The binder covers a surface of a peptidoglycan-binding protein from Hyphomicrobiales that runs from the end of one helix, along a loop, and onto the next helix. The binder is an antibody Fv. Its heavy and light chain residues carry the prefixes H: and L:, target residues have no prefix, and each chain is numbered sequentially rather than by an antibody scheme. Nothing here is measured: all structures and effects on binding come from computation.

Target sequence: MAGETHNDGSHLVLNAQTALAKLGYQVKPDGKEGAATEQALREFEKAHGLPSGSEITERLVKQLTAAARAGH

Starting design: VH: EVKLVESGGGLVQPGGSRKLSCAASGFTFSDYAMAWVRQAPGKGPEWVAFISPEGDLKYYADTVTGRFTISRENAKNTLYLEMSSLRSEDTAMYYCARILEDDDIWIGLAYWGQGTSVTVSS VL: DVVMTQTPLSLPVSLGDQASISCRSSQSLDNPYIQGSLHWYLQKPGQSPKLLIYKVSDRFSGVPDRFSGSGSGTDFTLKISRVEAEDLGVYFCSQRRGFRSTFGGGTKLEIK

Co-folded model of the target and the binder:
């Protein structure tokens, strides 16, 4: 089963940041969640009608990655 | 003072290859994302490639994807651009540049080297 | 990609004149964390570009205060209050969104 539930927090953050940057958000993909990452996530959630969450989850990363592929 | 010095340019035939180097000094090289930017005569600059501080994220302009490879050796304070399958439209001055940072975002291109010229001609 | 359009292509001036250079982006650049921001460069003959202004209006280190930037949305202006000989060259506007930077085609500031 890919992506066991104890995904490293830095991998989730890094993957989210990478997808955000591909979408055009001004985020450093460094694996550290900072203000730019949080603001970009809130904007992504708002733009996609998603609830405003407090954590970067595997589900959110999958949504980000799908959007990055679709929205080139 | 920040200093970036490109080398390795020159005349090359279409379909040829070339490896550019950029020697960095005056800052902690491994802390910064870097870019290659090129400028054809009489034209504005064109971003070519981006590399993260640790070298694990690399991105390319569509015009060079699959033909160019950016890399870095942080222990040697050196940035590289390997170019293959060169075309006449790759003729340009090639600059390495340090990414301008503001806390938690990368903004733009603050420091540019002097450039090295690549001419693709038969 | 965000397309940057500069006007004019050539701007003839006399020394001591005020100069204004315009840049229009194809997409809004209002929030630097979301949309990116606007930067200005000067390239003097035989030199690489040098950063003048970043984030619309912030002067980079060593840039004289006769240079000022302004604008919002898609419309931006670089102003030089009193042109000096060392200000001559080609000015580029630029933006960065994600990993990609794009540049305008340039405005040549030259003597009448």
């Amino acid at each position: 089963m890919a992506g066991e539930t104890h995904n490293d927090g830095s991998h989730l953050v890094l993957n989210a940041q990478t997808a955000l940057a591909k979408l055009g958000y001004q985020v450093k993909p460094d694996g550290k969640e900072g203000a730019a990452t949080e603001q970009a996530l809130r904007e992504f959630e708002k733009a996609h009608g998603l609830p405003s969450g407090s954590e970067i989850t595997e589900r959110l990363v999958k949504q980000l990655t799908a959007a990055a592929r679709a929205g080139h | 003072e920040v200093k970036l010095v490109e080398s390795g340019g020159g005349l090359v035939q279409p379909g040829g290859s070339r490896k550019l180097s950029c020697a960095a000094s005056g800052f902690t090289f491994s802390d910064y994302a870097m870019a290659w930017v090129r400028q054809a005569p009489g034209k504005g600059p064109e971003w070519v490639a981006f590399i993260s501080p640790e070298g694990d994220l690399k991105y390319y302009a569509d015009t060079v994807t699959g033909r160019f490879t950016i890399s870095r050796e942080n222990a040697k304070n050196t940035l590289y651009l390997e170019m293959s399958s060169l075309r006449s439209e790759d003729t340009a001055m090639y600059y390495c540049a340090r990414i301008l940072e503001d806390d938690d975002i990368w903004i733009g291109l603050a420091y540019w080297g002097q450039g090295t010229s690549v001419t693709v001609s038969s | 990609d965000v397309v940057m359009t500069q006007t004019p292509l050539s701007l003839p001036v006399s020394l001591g004149d005020q100069a204004s250079i315009s840049c229009r982006s194809s997409q809004s650049l209002d929030n630097p964390y979301i949309q990116g921001s606007l930067h200005w460069y000067l390239q003097k003959p035989g030199q690489s570009p040098k950063l003048l202004i970043y984030k619309v209006s912030d002067r980079f280190s060593g840039v004289p205060d006769r240079f000022s930037g302004s604008g919002s949305g898609t419309d931006f202006t670089l102003k030089i209050s009193r042109v000096e000989a060392e200000d001559l060259g080609v000015y580029f506007c630029s933006q960065r969104r994600g990993f990609r930077s794009t540049f305008g085609g340039g405005t040549k500031l030259e003597i009448k």

At the outset, CDR-H3 meets target Gln26, Lys28, Pro29, Ala35 and Ala36. CDR-L1 rests against Tyr25, Gln26, Ala36, Gln39 and Glu43, while CDR-H2 and CDR-L3 cover patches between Ala21 and Pro29. Each trial is made on, and compared with, the best design so far, called the template.

The first trial, L:G98D, is predicted to be deleterious. In CDR-L3, the backbone of L:Gly98 hydrogen bonds to the Gln26 side chain. With aspartate there, no reliable binding mode emerges. Glycine permits close approach and unusual backbone angles, and a charged side chain may interfere with either.

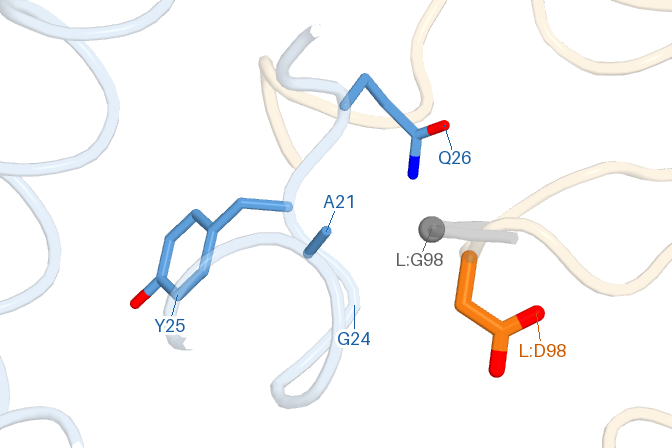
L:G98D overlaid on the earlier pose near Gly24, Tyr25 and Gln26, with the old residue gray, the new one orange and target residues blue. Here and below, any dashes link polar atoms that lie close in one sampled model; only those that persist from model to model count as bonds in the text.

With H:D104T, predicted affinity falls. H:Asp104, in CDR-H3, packs against Ala36 and hydrogen bonds to the backbone of Ala35 and Ala36, where a helix begins. A carboxylate suits the exposed amide groups of a first helical turn. Neutral, branched threonine probably caps them less well, and the variant cannot be placed with confidence.

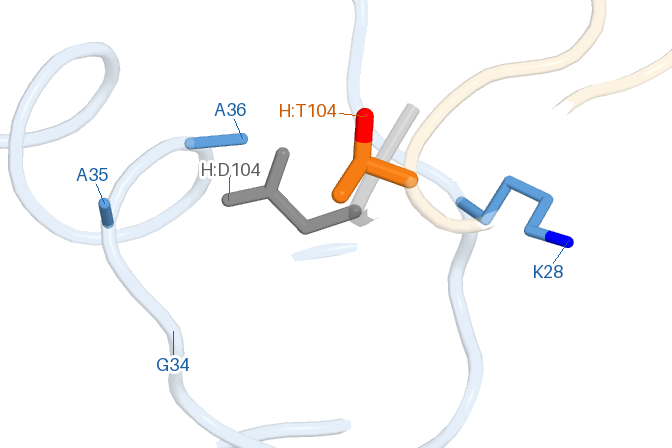
H:D104T beside target Lys28, Gly34, Ala35 and Ala36.

The replacement L:R96M is predicted to be strongly beneficial, and it becomes part of the template. L:Arg96 in CDR-L3 only grazes Gln26, whereas methionine lies against that residue and hydrogen bonds to it through its own backbone. A flexible, uncharged side chain may fit this spot more easily.

The binder also shifts. H:Leu57 moves from Pro29 to Ala21 and Lys22, H:Tyr59 trades packing on Lys22 for a hydrogen bond to the Ala21 backbone, and H:Asp104 releases the Ala35 backbone. The gain may therefore owe as much to the new seating as to methionine itself.

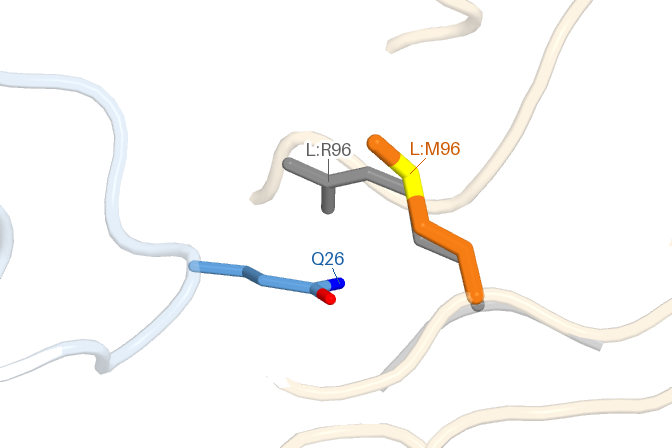
L:R96M at target Gln26, with the earlier binder superimposed on the new pose.

Predicted affinity decreases sharply with H:E101F. H:Glu101 in CDR-H3 lies against Lys28 and forms a salt bridge with it. Phenylalanine cannot pair with the lysine's charge, which may matter in this template, and the variant's position is uncertain.

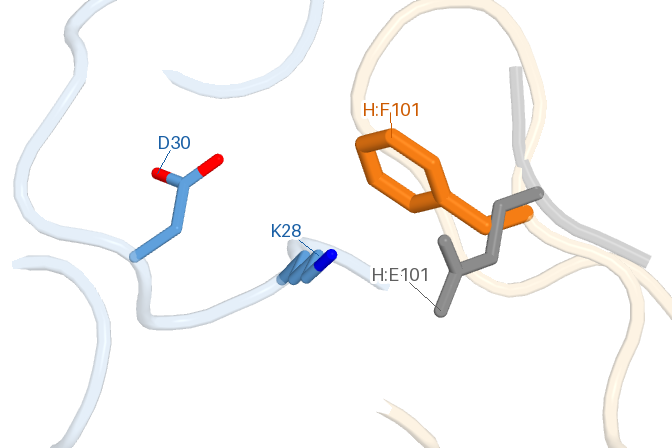
H:E101F near target Lys28 and Asp30.

The pair H:D104Y + L:Y33M is predicted to be severely damaging. In the template, H:Asp104 hydrogen bonds to the backbones of Lys28, Gly34, Ala36 and Thr37, and to the Thr37 side chain. L:Tyr33 in CDR-L1 covers Ala35, Ala36 and Gln39. A bulky ring replaces the compact carboxylate while a flexible chain replaces a ring, and no dependable pose results. Either replacement could be responsible.

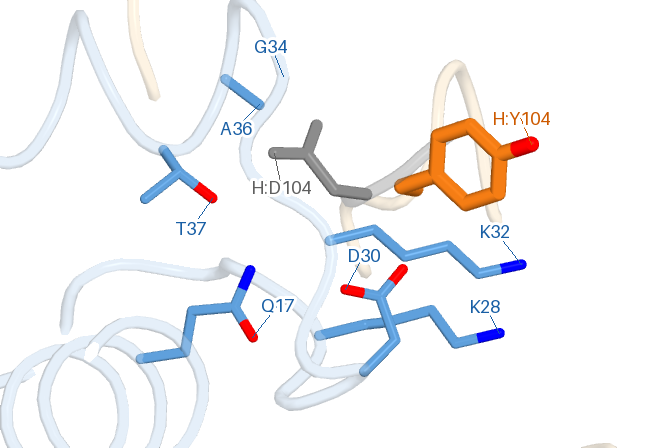
H:D104Y among target Lys28, Gly34, Ala36, Thr37 and their neighbors.

For L:Y33F + L:F99W, predicted affinity falls steeply. L:Tyr33 loses its hydroxyl, and L:Phe99 in CDR-L3 gains bulk where it fits against Ala21, Gly24, Tyr25 and Gln26. Tryptophan might crowd that patch, but the complex has no trustworthy arrangement, and this trial cannot separate the effects.

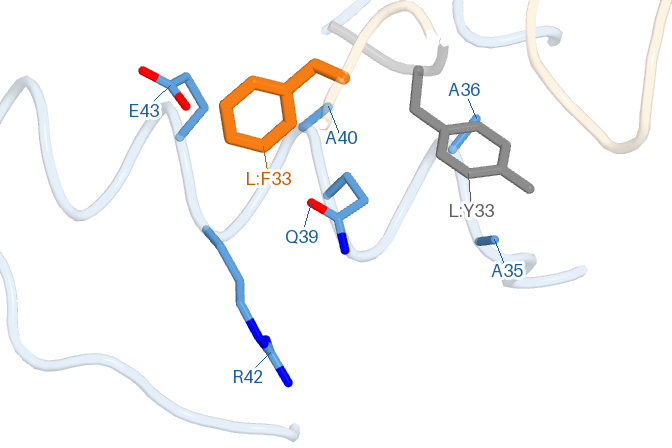
L:Y33F overlaid on the template's pose near target Ala35, Ala36, Gln39 and Glu43.

H:I107Y is predicted to be highly deleterious. This CDR-H3 position makes only marginal contact with Gln26, as isoleucine or as tyrosine, so the changes lie elsewhere. The backbone of H:Asp102 gains a hydrogen bond to Lys28, but H:Asp104 loses its hold on Gly34 and H:Leu57 leaves Ala21. The larger ring may disturb the shape of the loop.

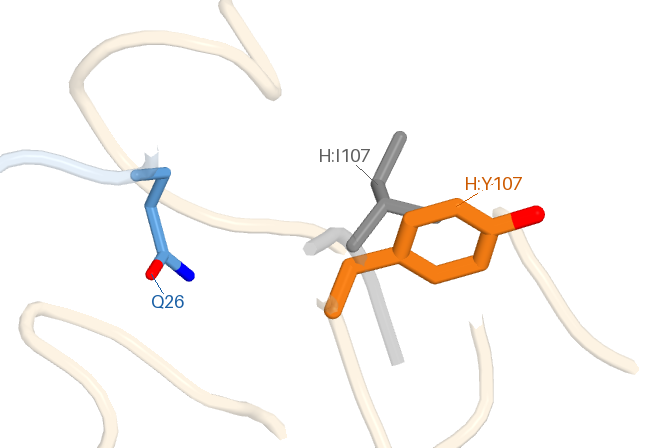
H:I107Y beside target Gln26.

Combining L:N31G + L:I34P in CDR-L1 brings a large decrease in predicted affinity. L:Asn31 merely brushes Gln39, and glycine makes no lasting contact. L:Ile34 spans Tyr25, Gln39 and Glu43, whereas proline touches Gln26 instead, and H:Leu57 loses Lys22. Giving up the isoleucine's nonpolar packing is a plausible cost, although both replacements also alter backbone flexibility.

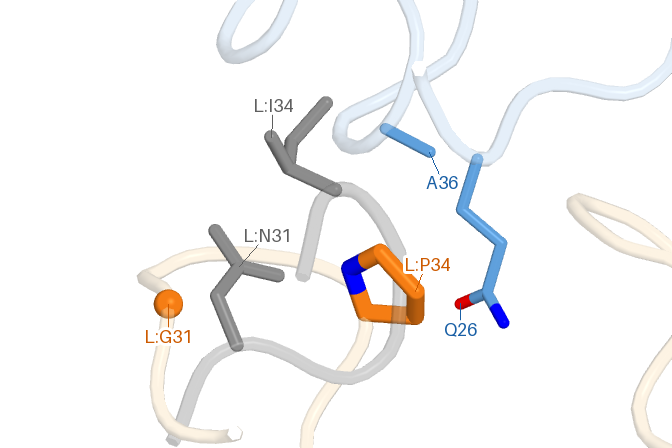
L:N31G + L:I34P near target Gln26 and Ala36, with the template superimposed on the variant's pose.

Predicted affinity decreases with H:L57M. In CDR-H2, leucine contacts both Ala21 and Lys22, but methionine retains only Ala21. H:Trp106 also loses its packing against Val27. The branched leucine seems to fill this helix-end patch better than a linear side chain.

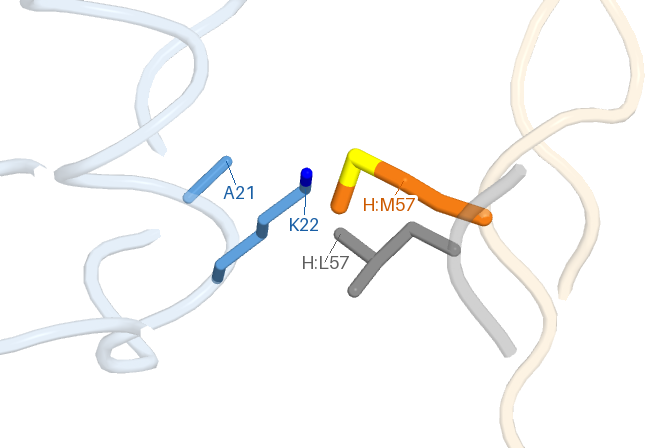
H:L57M against target Ala21 and Lys22.

The trial H:D103N + L:Y33R is predicted to be very damaging. H:Asp103 in CDR-H3 sits at the fringe of Lys28, Gly34 and Ala35, and asparagine removes its charge. Arginine puts a positive charge where L:Tyr33 covers Ala35, Ala36 and Gln39. Both changes could be unfavorable near a lysine and the positive end of a helix dipole, but no credible pose is available to test that idea.

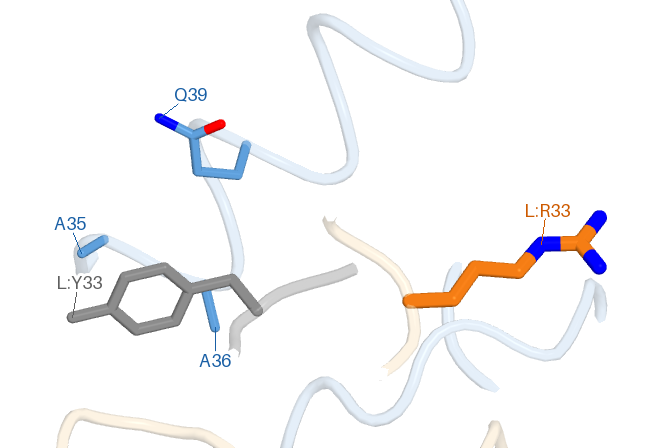
L:Y33R overlaid on the template's pose at target Ala35, Ala36 and Gln39.

With L:N31Y, predicted affinity falls markedly. The asparagine's faint contact with Gln39 gives way to tyrosine packing against Gln26, and the binder adopts a different pose. The added contact apparently does not compensate for abandoning the template's arrangement.

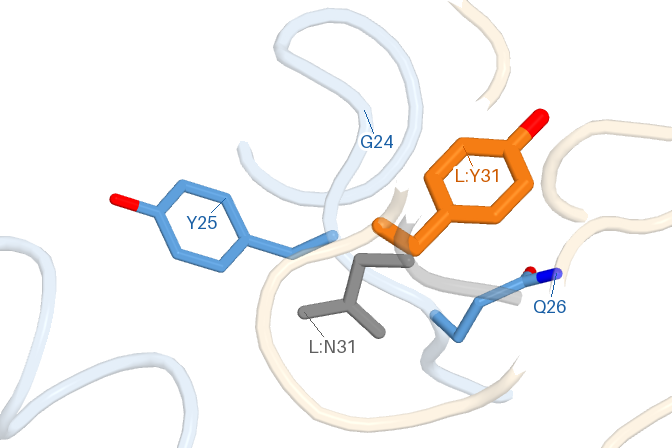
L:N31Y near target Gly24, Tyr25 and Gln26, with the template superimposed on the variant's pose.

L:Y33L is predicted to be deleterious. Leucine keeps the tyrosine's contacts with Ala36 and Gln39 but misses Ala35, and H:Leu57 slips off Ala21. The shorter side chain appears to cover too little of this helical turn.

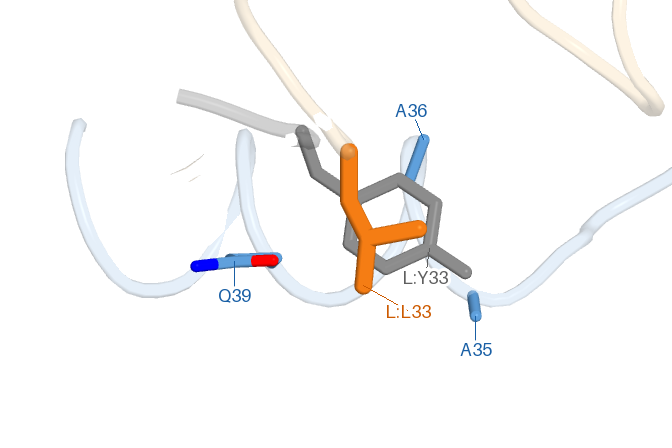
L:Y33L against target Ala35, Ala36 and Gln39.

A large fall in predicted affinity follows H:L57Y + H:D104N. Tyrosine at H:57 still contacts Ala21 and Lys22. Asparagine at H:104 keeps the backbone-to-backbone bond with Lys28 and reaches the Lys32 backbone, but it loses Gly34, Ala36 and Thr37. L:Ile34 also parts from Tyr25. The lost helix cap is the likelier cause, consistent with the threonine result, though neither replacement is tested alone.

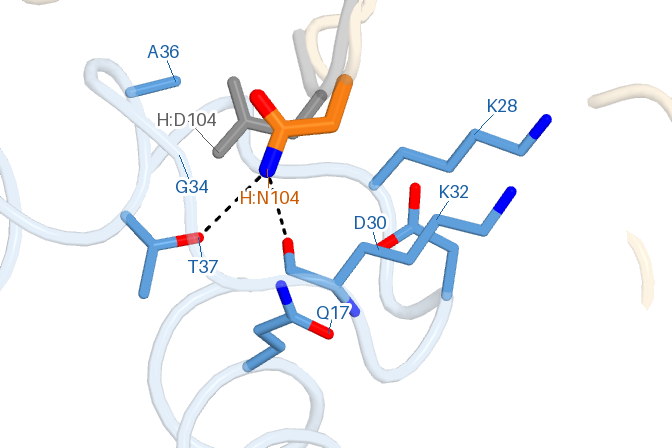
H:D104N among target Lys28, Lys32, Gly34, Ala36 and Thr37.

Next, L:Y33E is predicted to be strongly damaging, and the binder has no well-defined position. Glutamate offers a charge in place of the broad ring that covers Ala35, Ala36 and Gln39. Burying it against these uncharged residues would probably be costly.

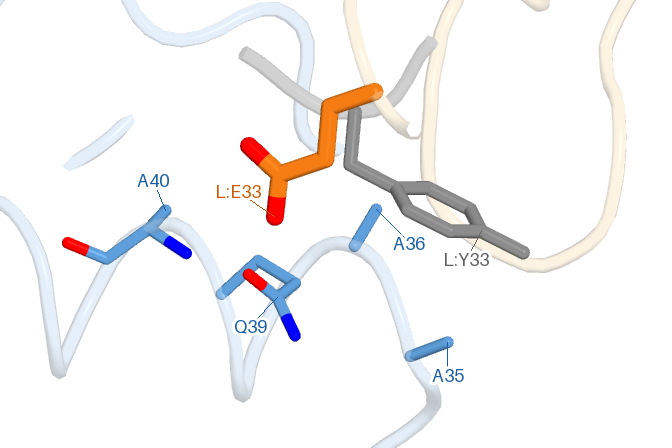
L:Y33E overlaid on the template's pose near target Ala35, Ala36, Gln39 and Ala40.

For L:Y33F on its own, predicted affinity decreases greatly, again without a reliable pose. This replacement is thus enough to cause a large loss without L:F99W. The contacts do not explain why: the tyrosine packs against Ala35, Ala36 and Gln39 with no evident hydrogen bond, and leucine, which also lacks a hydroxyl, fares less badly.

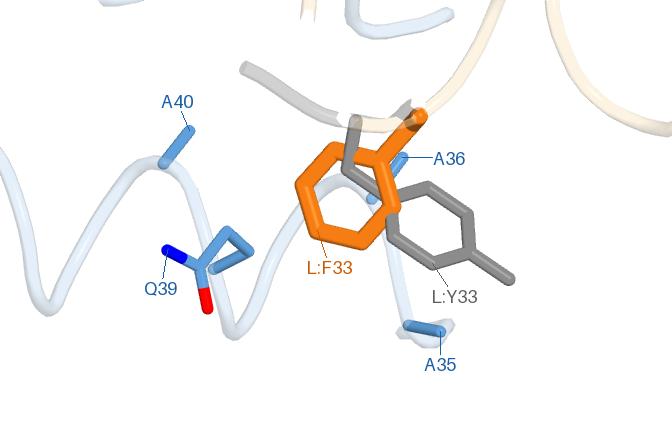
L:Y33F beside target Ala35, Ala36, Gln39 and Ala40.

Predicted affinity rises with H:Y59R + H:E101F, and both replacements enter the template. In CDR-H2, H:Tyr59 hydrogen bonds to the backbone of Ala21 and Lys22, while arginine keeps only the Lys22 link. Its positive charge may suit the exposed carbonyls at the end of this helix. H:Phe101 gives up the salt bridge but still packs against Lys28, whose side chain now hydrogen bonds to the backbone of H:Asp31.

H:Trp106 gains packing on Gln26, and H:Asp104 regains the Ala35 backbone while releasing those of Lys28, Gly34 and Thr37. Since H:E101F alone is predicted to be strongly deleterious, its effect evidently depends on context. H:Y59R is never tried alone, so it remains unknown whether the phenylalanine helps or is simply accommodated.

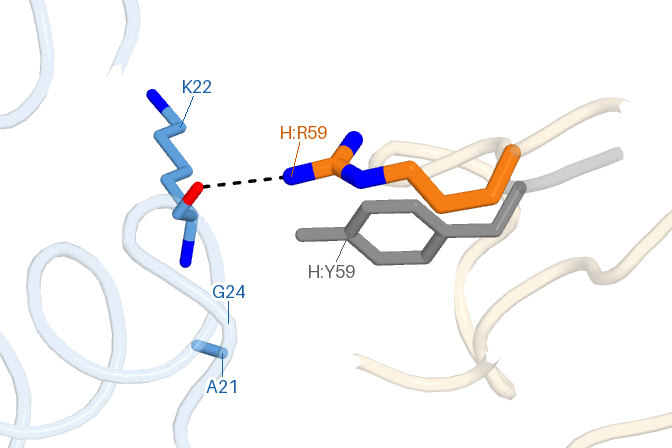
H:Y59R near target Ala21, Lys22 and Gly24.

The best design overall carries L:R96M + H:Y59R + H:E101F. Its predicted affinity is far higher than that of the starting design, and its interface is modelled with confidence.

Final design: VH: EVKLVESGGGLVQPGGSRKLSCAASGFTFSDYAMAWVRQAPGKGPEWVAFISPEGDLKRYADTVTGRFTISRENAKNTLYLEMSSLRSEDTAMYYCARILFDDDIWIGLAYWGQGTSVTVSS VL: DVVMTQTPLSLPVSLGDQASISCRSSQSLDNPYIQGSLHWYLQKPGQSPKLLIYKVSDRFSGVPDRFSGSGSGTDFTLKISRVEAEDLGVYFCSQMRGFRSTFGGGTKLEIK

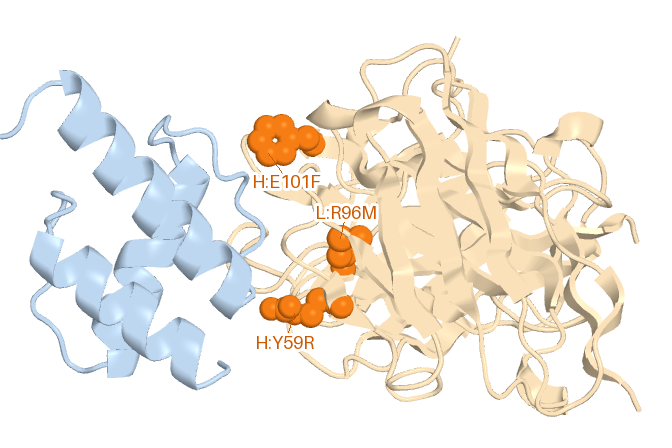
The whole final complex, with the target pale blue, the binder pale orange and side chains that differ from the start as orange spheres.

The predictions favor a binder that encloses the target loop and holds the helix on either side. At the center, Gln26 takes hydrogen bonds from the backbones of H:Trp106, L:Arg97, L:Gly98 and L:Phe99, and packs against H:Trp106, L:Met96 and L:Phe99. Here the predictions prefer uncharged methionine at L:96 and glycine at L:98. Lys28 lies against H:Trp106 and H:101, where phenylalanine is favored over glutamate only in the company of H:Arg59.

At Ala21 and Lys22, the favored partners are a branched leucine at H:57 and a hydrogen bond donor at H:59, with the ring of L:Phe99 alongside. The other helix calls for aspartate at H:104 to cap its first turn, tyrosine at L:33 to cover Ala35, Ala36 and Gln39, and nonpolar isoleucine at L:34 to span Tyr25, Gln39 and Glu43. The predictions argue against neutralizing H:Asp104, replacing L:Tyr33 even conservatively, or introducing tyrosine at L:31 or H:107, positions that hardly contact the target but seem to influence how the binder sits.